# Designing a minibinder against a calcineurin-like phosphoesterase

The target was a calcineurin-like phosphoesterase domain-containing protein from Actinomycetes.

Target sequence: MRFLHTADWQLGMTRHFLAGDAQPRYSAARRDAVAGLKALAADVGAEFVVVAGDVFEHNQLAPQVISQSLEAMRAIGIPVYLLPGNHDPLDASSVYTSALFKAERPDNVVVLDRPGAHEVRPGLQIVAAPWRSKAPTTDLVAEVLATLSAADDTRVLVAHGGVDVLDPDRDKPSLIRLAELDRALADGQIHYVALGDKHSLTNVGASGRCGTPAPRK

Starting minibinder: MKVKIVPLNRYDKDSPGFVTINDDNELIIRDLKGKKIESKKLSKEEVEKFLEENPYAAIPFLYLVEI

The two are predicted to dock like this:
Amino acid sequence: MRFLHTADWQLGMTRHFLAGDAQPRYSAARRDAVAGLKALAADVGAEFVVVAGDVFEHNQLAPQVISQSLEAMRAIGIPVYLLPGNHDPLDASSVYTSALFKAERPDNVVVLDRPGAHEVRPGLQIVAAPWRSKAPTTDLVAEVLATLSAADDTRVLVAHGGVDVLDPDRDKPSLIRLAELDRALADGQIHYVALGDKHSLTNVGASGRCGTPAPRK
Amino acid sequence: MKVKIVPLNRYDKDSPGFVTINDDNELIIRDLKGKKIESKKLSKEEVEKFLEENPYAAIPFLYLVEI
């Protein structure tokens, strides 16, 4: 089974130092790269795409930005699973619950808007830990893992945040506990961890089954 | 259970395209719509160096995951 793991698209981000016509080309390049995942997925035999948080730059995007972003995702043509992250949480202003998003959401785009297991197909689940505020007060990953019953399904955990061993303030509630990920993988509770956020190892944990953004050092 | 992770990155920071690396260590250069422009075979060391030198992808990161 093969899939694409990405994150941190931050659709709607602008580069204020770009002047003149450079700004439109940057925005179009990002959307074209998202739409281009169709041909890439076909070439590598990927069944779906997972976007592990910060899909949108923030929850207050202009309507045209939202519409163009959803059109780029529709063009992918295979299932696209979106995890709300810290830039685009499921709060009162959520882009994901807006009238425009609901009206224009493509059939192939699935928002992981509840914690827990989502069926991709028979024998395969996404286990989601979505952000519901910019300042979570609990360990979202540990809470979701605690809800999982024993199953024979392959499970991909999708989460967003920094890993505790990489942050000097290891007591932050928003940090993901590497030891808990390693335990869940070792127990066969989950089989891969798809992380998003800045400043992580490409591959973390003892098992080699935890994908994160590229390392900074 | 065996998991394979293959980083897929942009070729050049000023290019509007991105790249894939297949199981034969073939680098495939694509336009932003995913169409193949060019391909070439790389050694394992060349793949590692390429991924190190190309931090300017239009998408922050992109992994092919096989389980």
């Amino acid at each position: 089974m093969r899939f694409l793991h990405t994150a941190d698209w931050q659709l709607g981000m602008t580069r204020h130092f770009l002047a003149g016509d450079a700004q439109p080309r940057y925005s179009a390049a990002r959307r074209d790269a998202v739409a281009g995942l169709k041909a890439l997925a076909a070439d590598v035999g990927a069944e779906f795409v997972v976007v592990a948080g910060d899909v949108f730059e923030h929850n207050q995007l202009a309507p045209q930005v939202i519409s163009q972003s959803l059109e780029a995702m529709r063009a992918i043509g295979i299932p696209v699973y979106l995890l709300p992250g810290n830039h685009d949480p499921l709060d009162a202003s959520s882009v994901y619950t807006s009238a425009l998003f609901k009206a224009e959401r493509p059939d192939n785009v699935v928002v992981l808007d509840r914690p827990g297991a989502h069926e991709v197909r028979p024998g395969l689940q996404i286990v989601a830990a979505p952000w519901r505020s910019k300042a979570p007060t609990t360990d979202l990953v540990a809470e979701v893992l605690a809800t999982l019953s024993a199953a024979d399904d392959t499970r991909v955990l999708v989460a967003h945040g920094g890993v505790d061993v990489l942050d000097p303030d290891r007591d932050k509630p928003s940090l993901i506990r590497l030891a808990e990920l390693d335990r869940a993988l070792a127990d066969g509770q989950i089989h891969y961890v798809a992380l998003g956020d800045k400043h992580s190892l490409t591959n973390v944990g003892a098992s080699g089954r935890c994908g994160t953004p590229a390392p900074r050092k | 259970m065996k998991v394979k992770i293959v980083p897929l990155n942009r070729y050049d920071k000023d290019s509007p395209g991105f790249v894939t690396i297949n199981d034969d260590n073939e680098l495939i250069i694509r336009d932003l719509k995913g169409k193949k422009i060019e391909s070439k075979k790389l050694s394992k060391e060349e793949v590692e160096k390429f991924l190190e030198e190309n931090p300017y992808a239009a998408i922050p990161f992109l992994y092919l995951v096989e389980i």

All structures and binding effects here were computed, and none was tested at the bench.

## The pairing strand and neighbouring loops

We begin with the binder replacements K33V and L64F, which gave a poorer predicted binder than the starting design. Binder L64 lay on the C-terminal strand, which paired with a target strand, and it rested against target R2 and V44. Phenylalanine added target L4, while the new loop valine only grazed the target. The binder shifted and picked up contacts elsewhere, so the contacts offered no clear explanation.

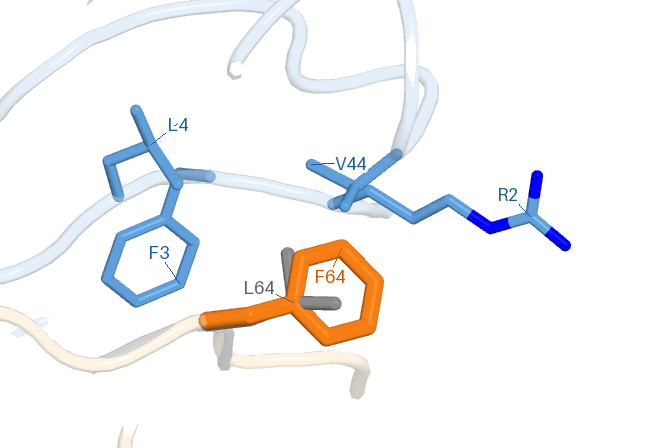
L64F is shown with the old side chain in gray, the new one in orange, and target R2, F3, L4 and V44 in blue. The close-ups each come from a single predicted structure, whose polar contacts are dashed; only those that persist from model to model count as bonds in the text.

With D23E and Y63L, the modelled interface improved, and this mutant became the current lead. Binder D23, in a loop, had lacked a steady partner, whereas the longer glutamate reached target M13 and R15. On the strand, leucine preserved tyrosine's packing and backbone hydrogen bond with target H5. The binder also moved, bringing its I21 against target Y26. Glutamate's reach may have helped, though neither replacement was tried alone.

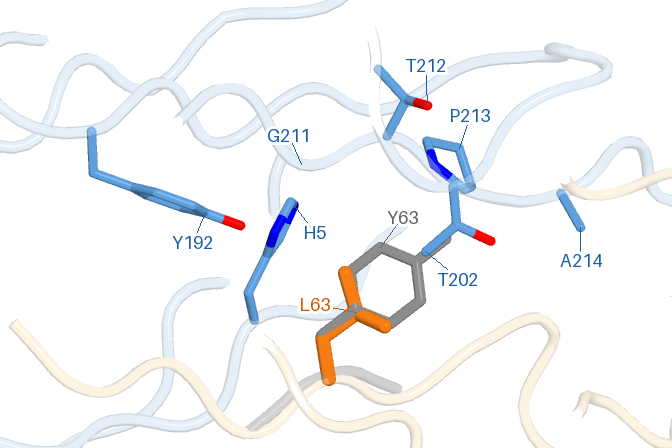
Y63L is shown with target H5, Y192, T202 and G211.

The combination of D31R, I59M and L64E was expected to reduce affinity. Binder position 31 found no steady partner, and methionine at loop position 59 added target W9 and V34 to A33 and L37. Glutamate at 64 formed a salt bridge with target R2 but gave up L4. Placing a charge beside hydrophobic target V44 may have cost more than the bridge returned.

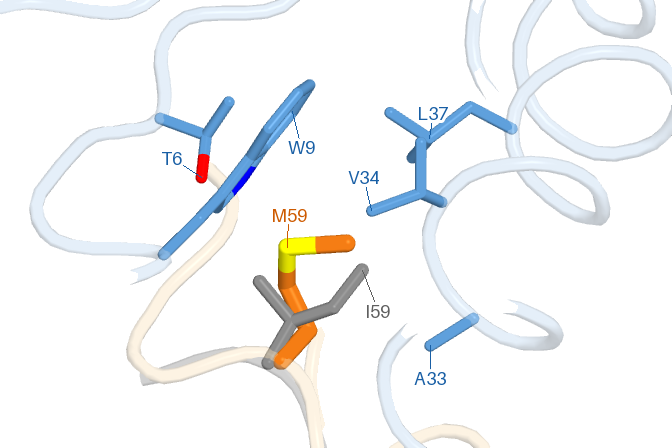
I59M is shown among target W9, A33, V34 and L37.

A mutant carrying I21E, L64F and E66R was a far poorer predicted binder. It could not be placed reliably on the target, so its new contacts were unknown. In the current lead, binder I21 lay against target Y26, and binder E66 formed a salt bridge with target R2. Reversing that charge could have turned attraction into repulsion, but the other replacements may have shared the blame.

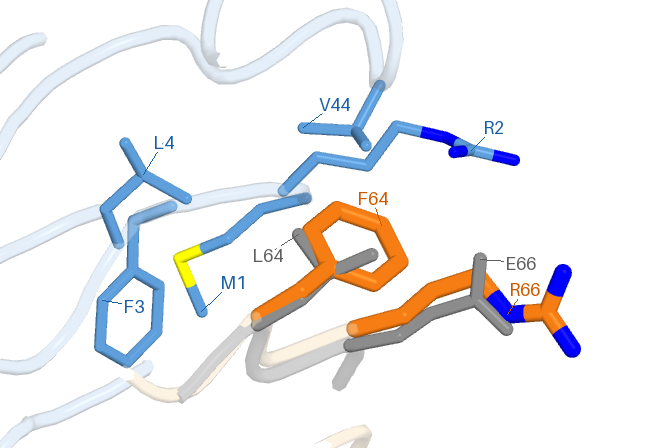
L64F and E66R appear beside target R2, L4 and V44.

## The loop leading into the strand

Together, R30M, K36E and F61H were predicted to be deleterious. Only position 61 made steady contact, its phenylalanine lying against target H5, T6 and A7. Histidine kept the backbone hydrogen bond to target T6, added a hydrogen bond to D8 and reached L201, but left H5 as the binder shifted. A polar ring may have suited this site less than a hydrophobic one.

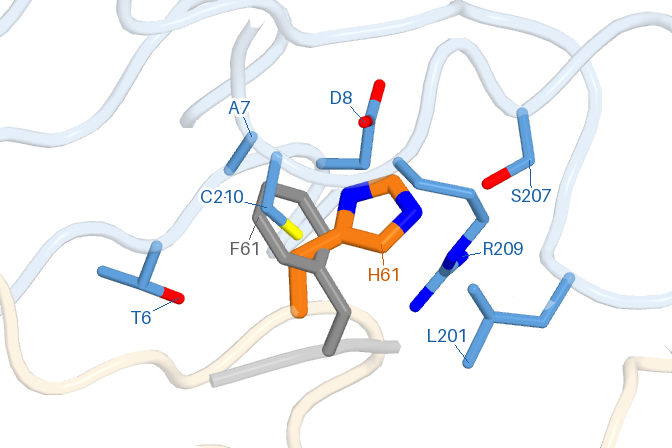
F61H is shown with target T6, A7, D8 and L201.

When K36L was paired with P60I, the modelled interface deteriorated. Binder position 36 still had no steady partner. Proline at 60 had touched target D8 and W9, whereas isoleucine exchanged D8 for the helix residues A33 and L37. The binder moved, and its I21 lost target Y26. Proline restricts the backbone, so removing it may have unsettled the loop.

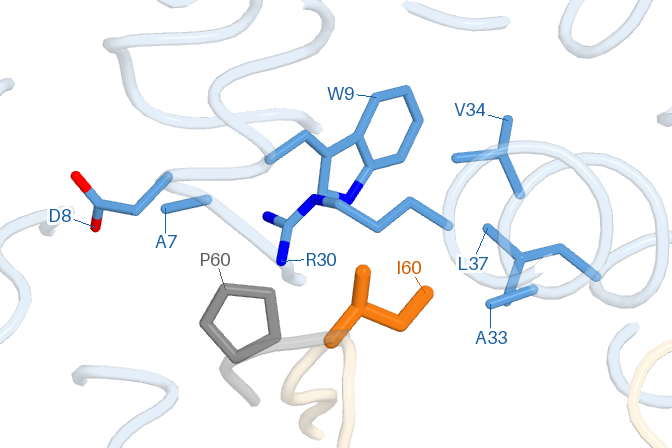
P60I is shown near target D8, W9, A33 and L37.

Next came I5E and Y56F, which were expected to enhance affinity and were carried forward. On the binder's first strand, glutamate kept isoleucine's packing against target Y192 and added hydrogen bonds to that residue and to the backbone of target T212. At loop position 56, phenylalanine gave up tyrosine's hydrogen bond to the target G36 backbone but covered A33 as well as G36, L37 and L40. Either the new polar bonds or a nonpolar ring on a hydrophobic helix face could have accounted for the gain.

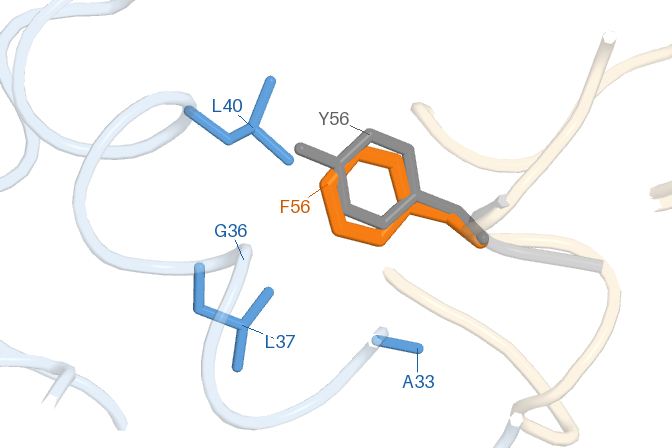
Y56F appears against target A33, G36, L37 and L40.

## The amino terminus and the loop facing target R15

The mutant with M1Y, I21H and P55L was a poorer predicted binder than the current lead. At the binder's tip, methionine had touched target T154 and H191, and tyrosine kept only H191. Positions 21 and 55 made glancing contacts before and after. The binder shifted and its E23 lost target M13 and Y26, which may have contributed.

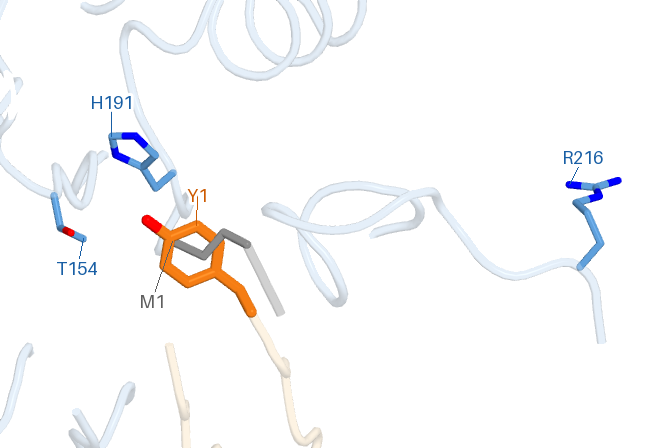
M1Y is shown with target T154, H191 and R216.

K4I with D24N was predicted to be neutral, so the current lead stayed. The new strand isoleucine merely brushed target C210 and G211. Uncharged asparagine at loop position 24 lost the salt bridge to target R15, but binder E23 formed one instead. One acid apparently covered for its neighbour.

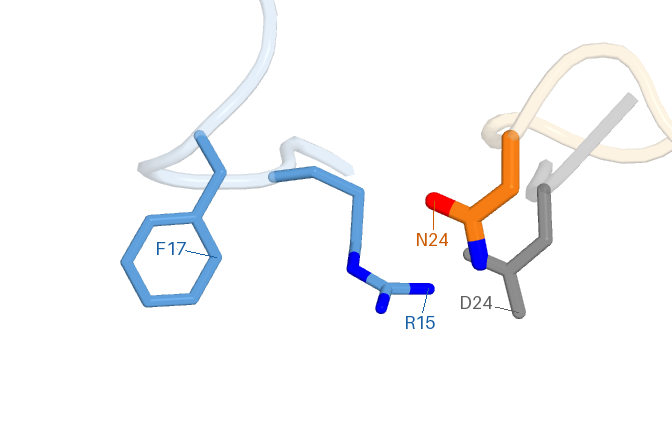
D24N appears beside target R15 and F17.

Combining E23D, F61L and L64F was expected to reduce affinity. The shorter acid at 23 held target R15 but lost M13 and Y26, consistent with reach mattering there. Leucine at 61 retained target H5 and T6 but lost A7 and L201, while phenylalanine at 64 found no new partners. Thinner packing in both loops was a plausible cause.

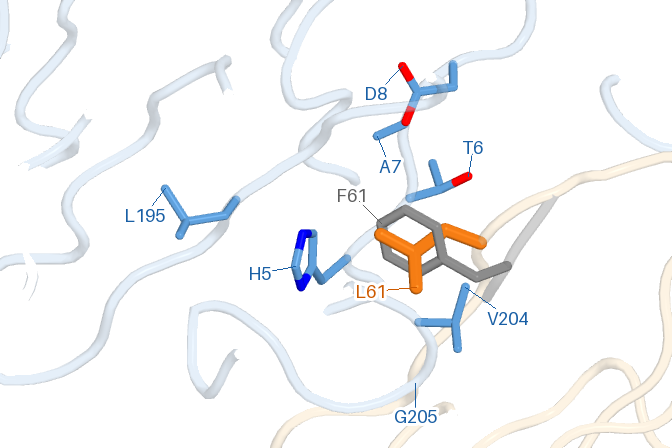
F61L is shown with target H5, T6, A7 and D8.

## Along the target's helical face

With F56V and I59V, the modelled interface deteriorated sharply. The binder's ring at 56 had spanned target A33, G36, L37 and L40, whereas valine scarcely reached A33. Position 59 kept its contact with target W9. The binder also shifted, pulling its E23 off target M13 and Y26. Losing the ring's broad hydrophobic surface seemed the likelier cause, although that replacement was not isolated.

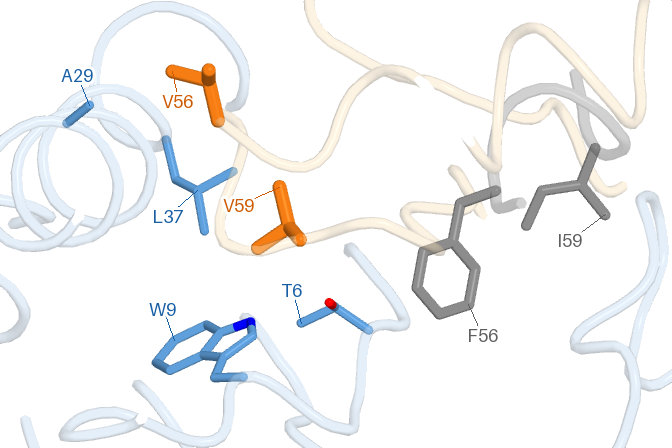
F56V and I59V are shown with target T6, W9, A29 and L37, the old binder superimposed on the new pose.

K44D, I59L and F61M produced a better predicted binder, which became the current lead. Binder K44, on a helix, had formed a salt bridge with target D21 but also sat close to the positive target R25. Aspartate left both and touched the target only lightly, perhaps relieving repulsion. Leucine at 59 traded target W9 for A33. Flexible, hydrophobic methionine at 61 kept target H5, T6 and A7, along with the backbone hydrogen bond.

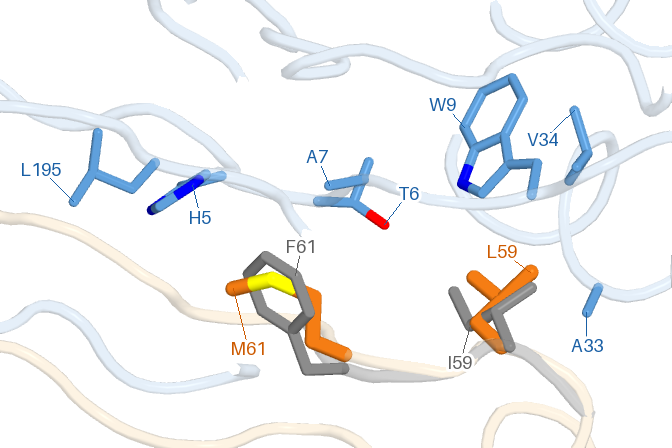
F61M and I59L appear among target H5, T6, A7, W9 and A33.

The set P7V, D14K and N22D was predicted to be beneficial, and all three were kept. Binder positions 7 and 14 had no steady target partner in either form, and strand position 22 continued to skim target Y26. Elsewhere, binder F18 gained target L201 while binder P60 lost target R30. These small changes did not explain the improvement.

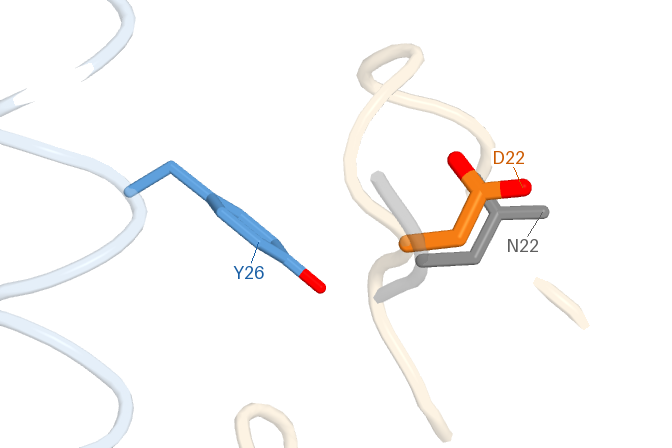
N22D is shown beside target Y26.

## The tip of the pairing strand

Introducing G34H and E66D was expected to reduce affinity. Histidine settled against target S200 and T202, near where the loop glycine had made only slight contact. Aspartate at 66 retained the salt bridge to target R2, but binder F18 lost target L201. That loss, or the loss of glycine's backbone freedom, may have outweighed the added packing.

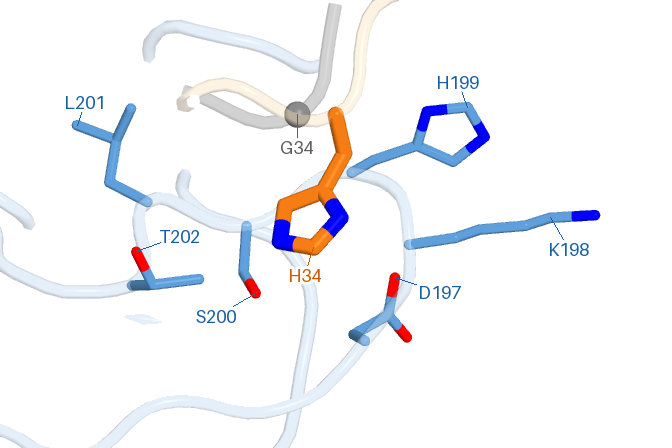
G34H is shown with target S200, L201 and T202.

The strand replacements V65I and I67E made a poorer predicted binder. Both kept their backbone hydrogen bonds, to target F3 and M1 respectively, and isoleucine at 65 added target H5. However, glutamate at 67 lost target Y192, and binder L64 lost target R2. A charged side chain was probably less suited than isoleucine to covering the tyrosine ring.

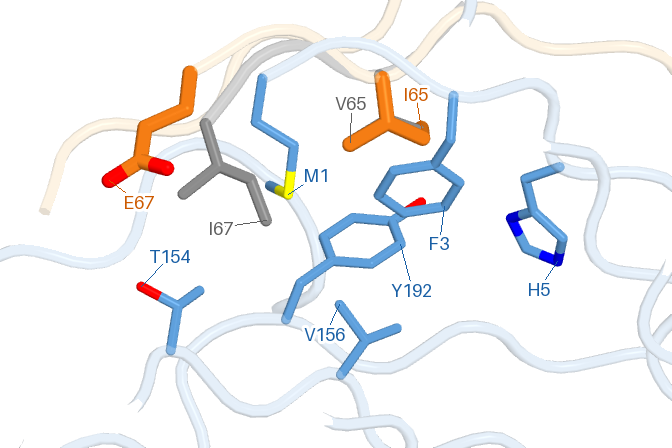
V65I and I67E appear with target M1, F3, H5 and Y192.

## The interface as a whole

The best design carried I5E, P7V, D14K, N22D, D23E, K44D, Y56F, I59L, F61M and Y63L. It was a far better predicted binder than the start, and its interface was modelled with confidence.

Final sequence: MKVKEVVLNRYDKKSPGFVTIDEDNELIIRDLKGKKIESKKLSDEEVEKFLEENPFAALPMLLLVEI

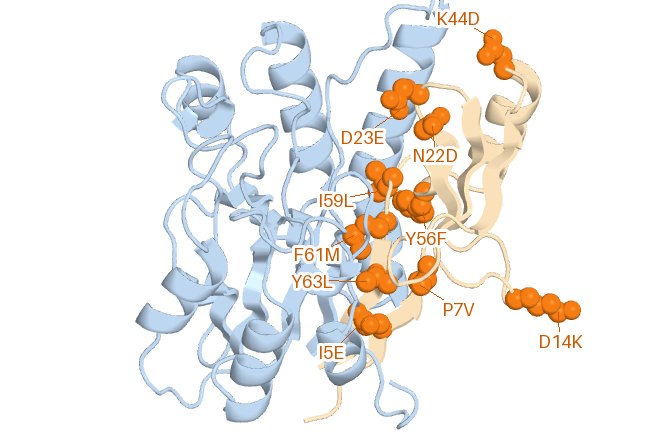
The final complex shows the target in pale blue and the binder in pale orange, with side chains that differ from the start as orange spheres.

So what did this target want? The predictions favored a binder strand whose positions 63, 65 and 67 paired with the backbone of target H5, F3 and M1. They favored aliphatic side chains at 62 through 65 and at 67, with an acid at 66 facing target R2. In the preceding loop, they favored phenylalanine at 56 across the target helix, proline at 60, and a hydrophobic residue at 61 able to span target H5 to A7. Further out, they favored glutamate at 5 for hydrogen bonding to target Y192, and at 23 for reaching target M13, R15 and Y26.

Because replacements always came in groups, each preference remained an inference. With that caution, the predictions argued against shrinking binder position 56, reversing the charge at 66, putting phenylalanine at 64, or placing an acid at 64 or 67.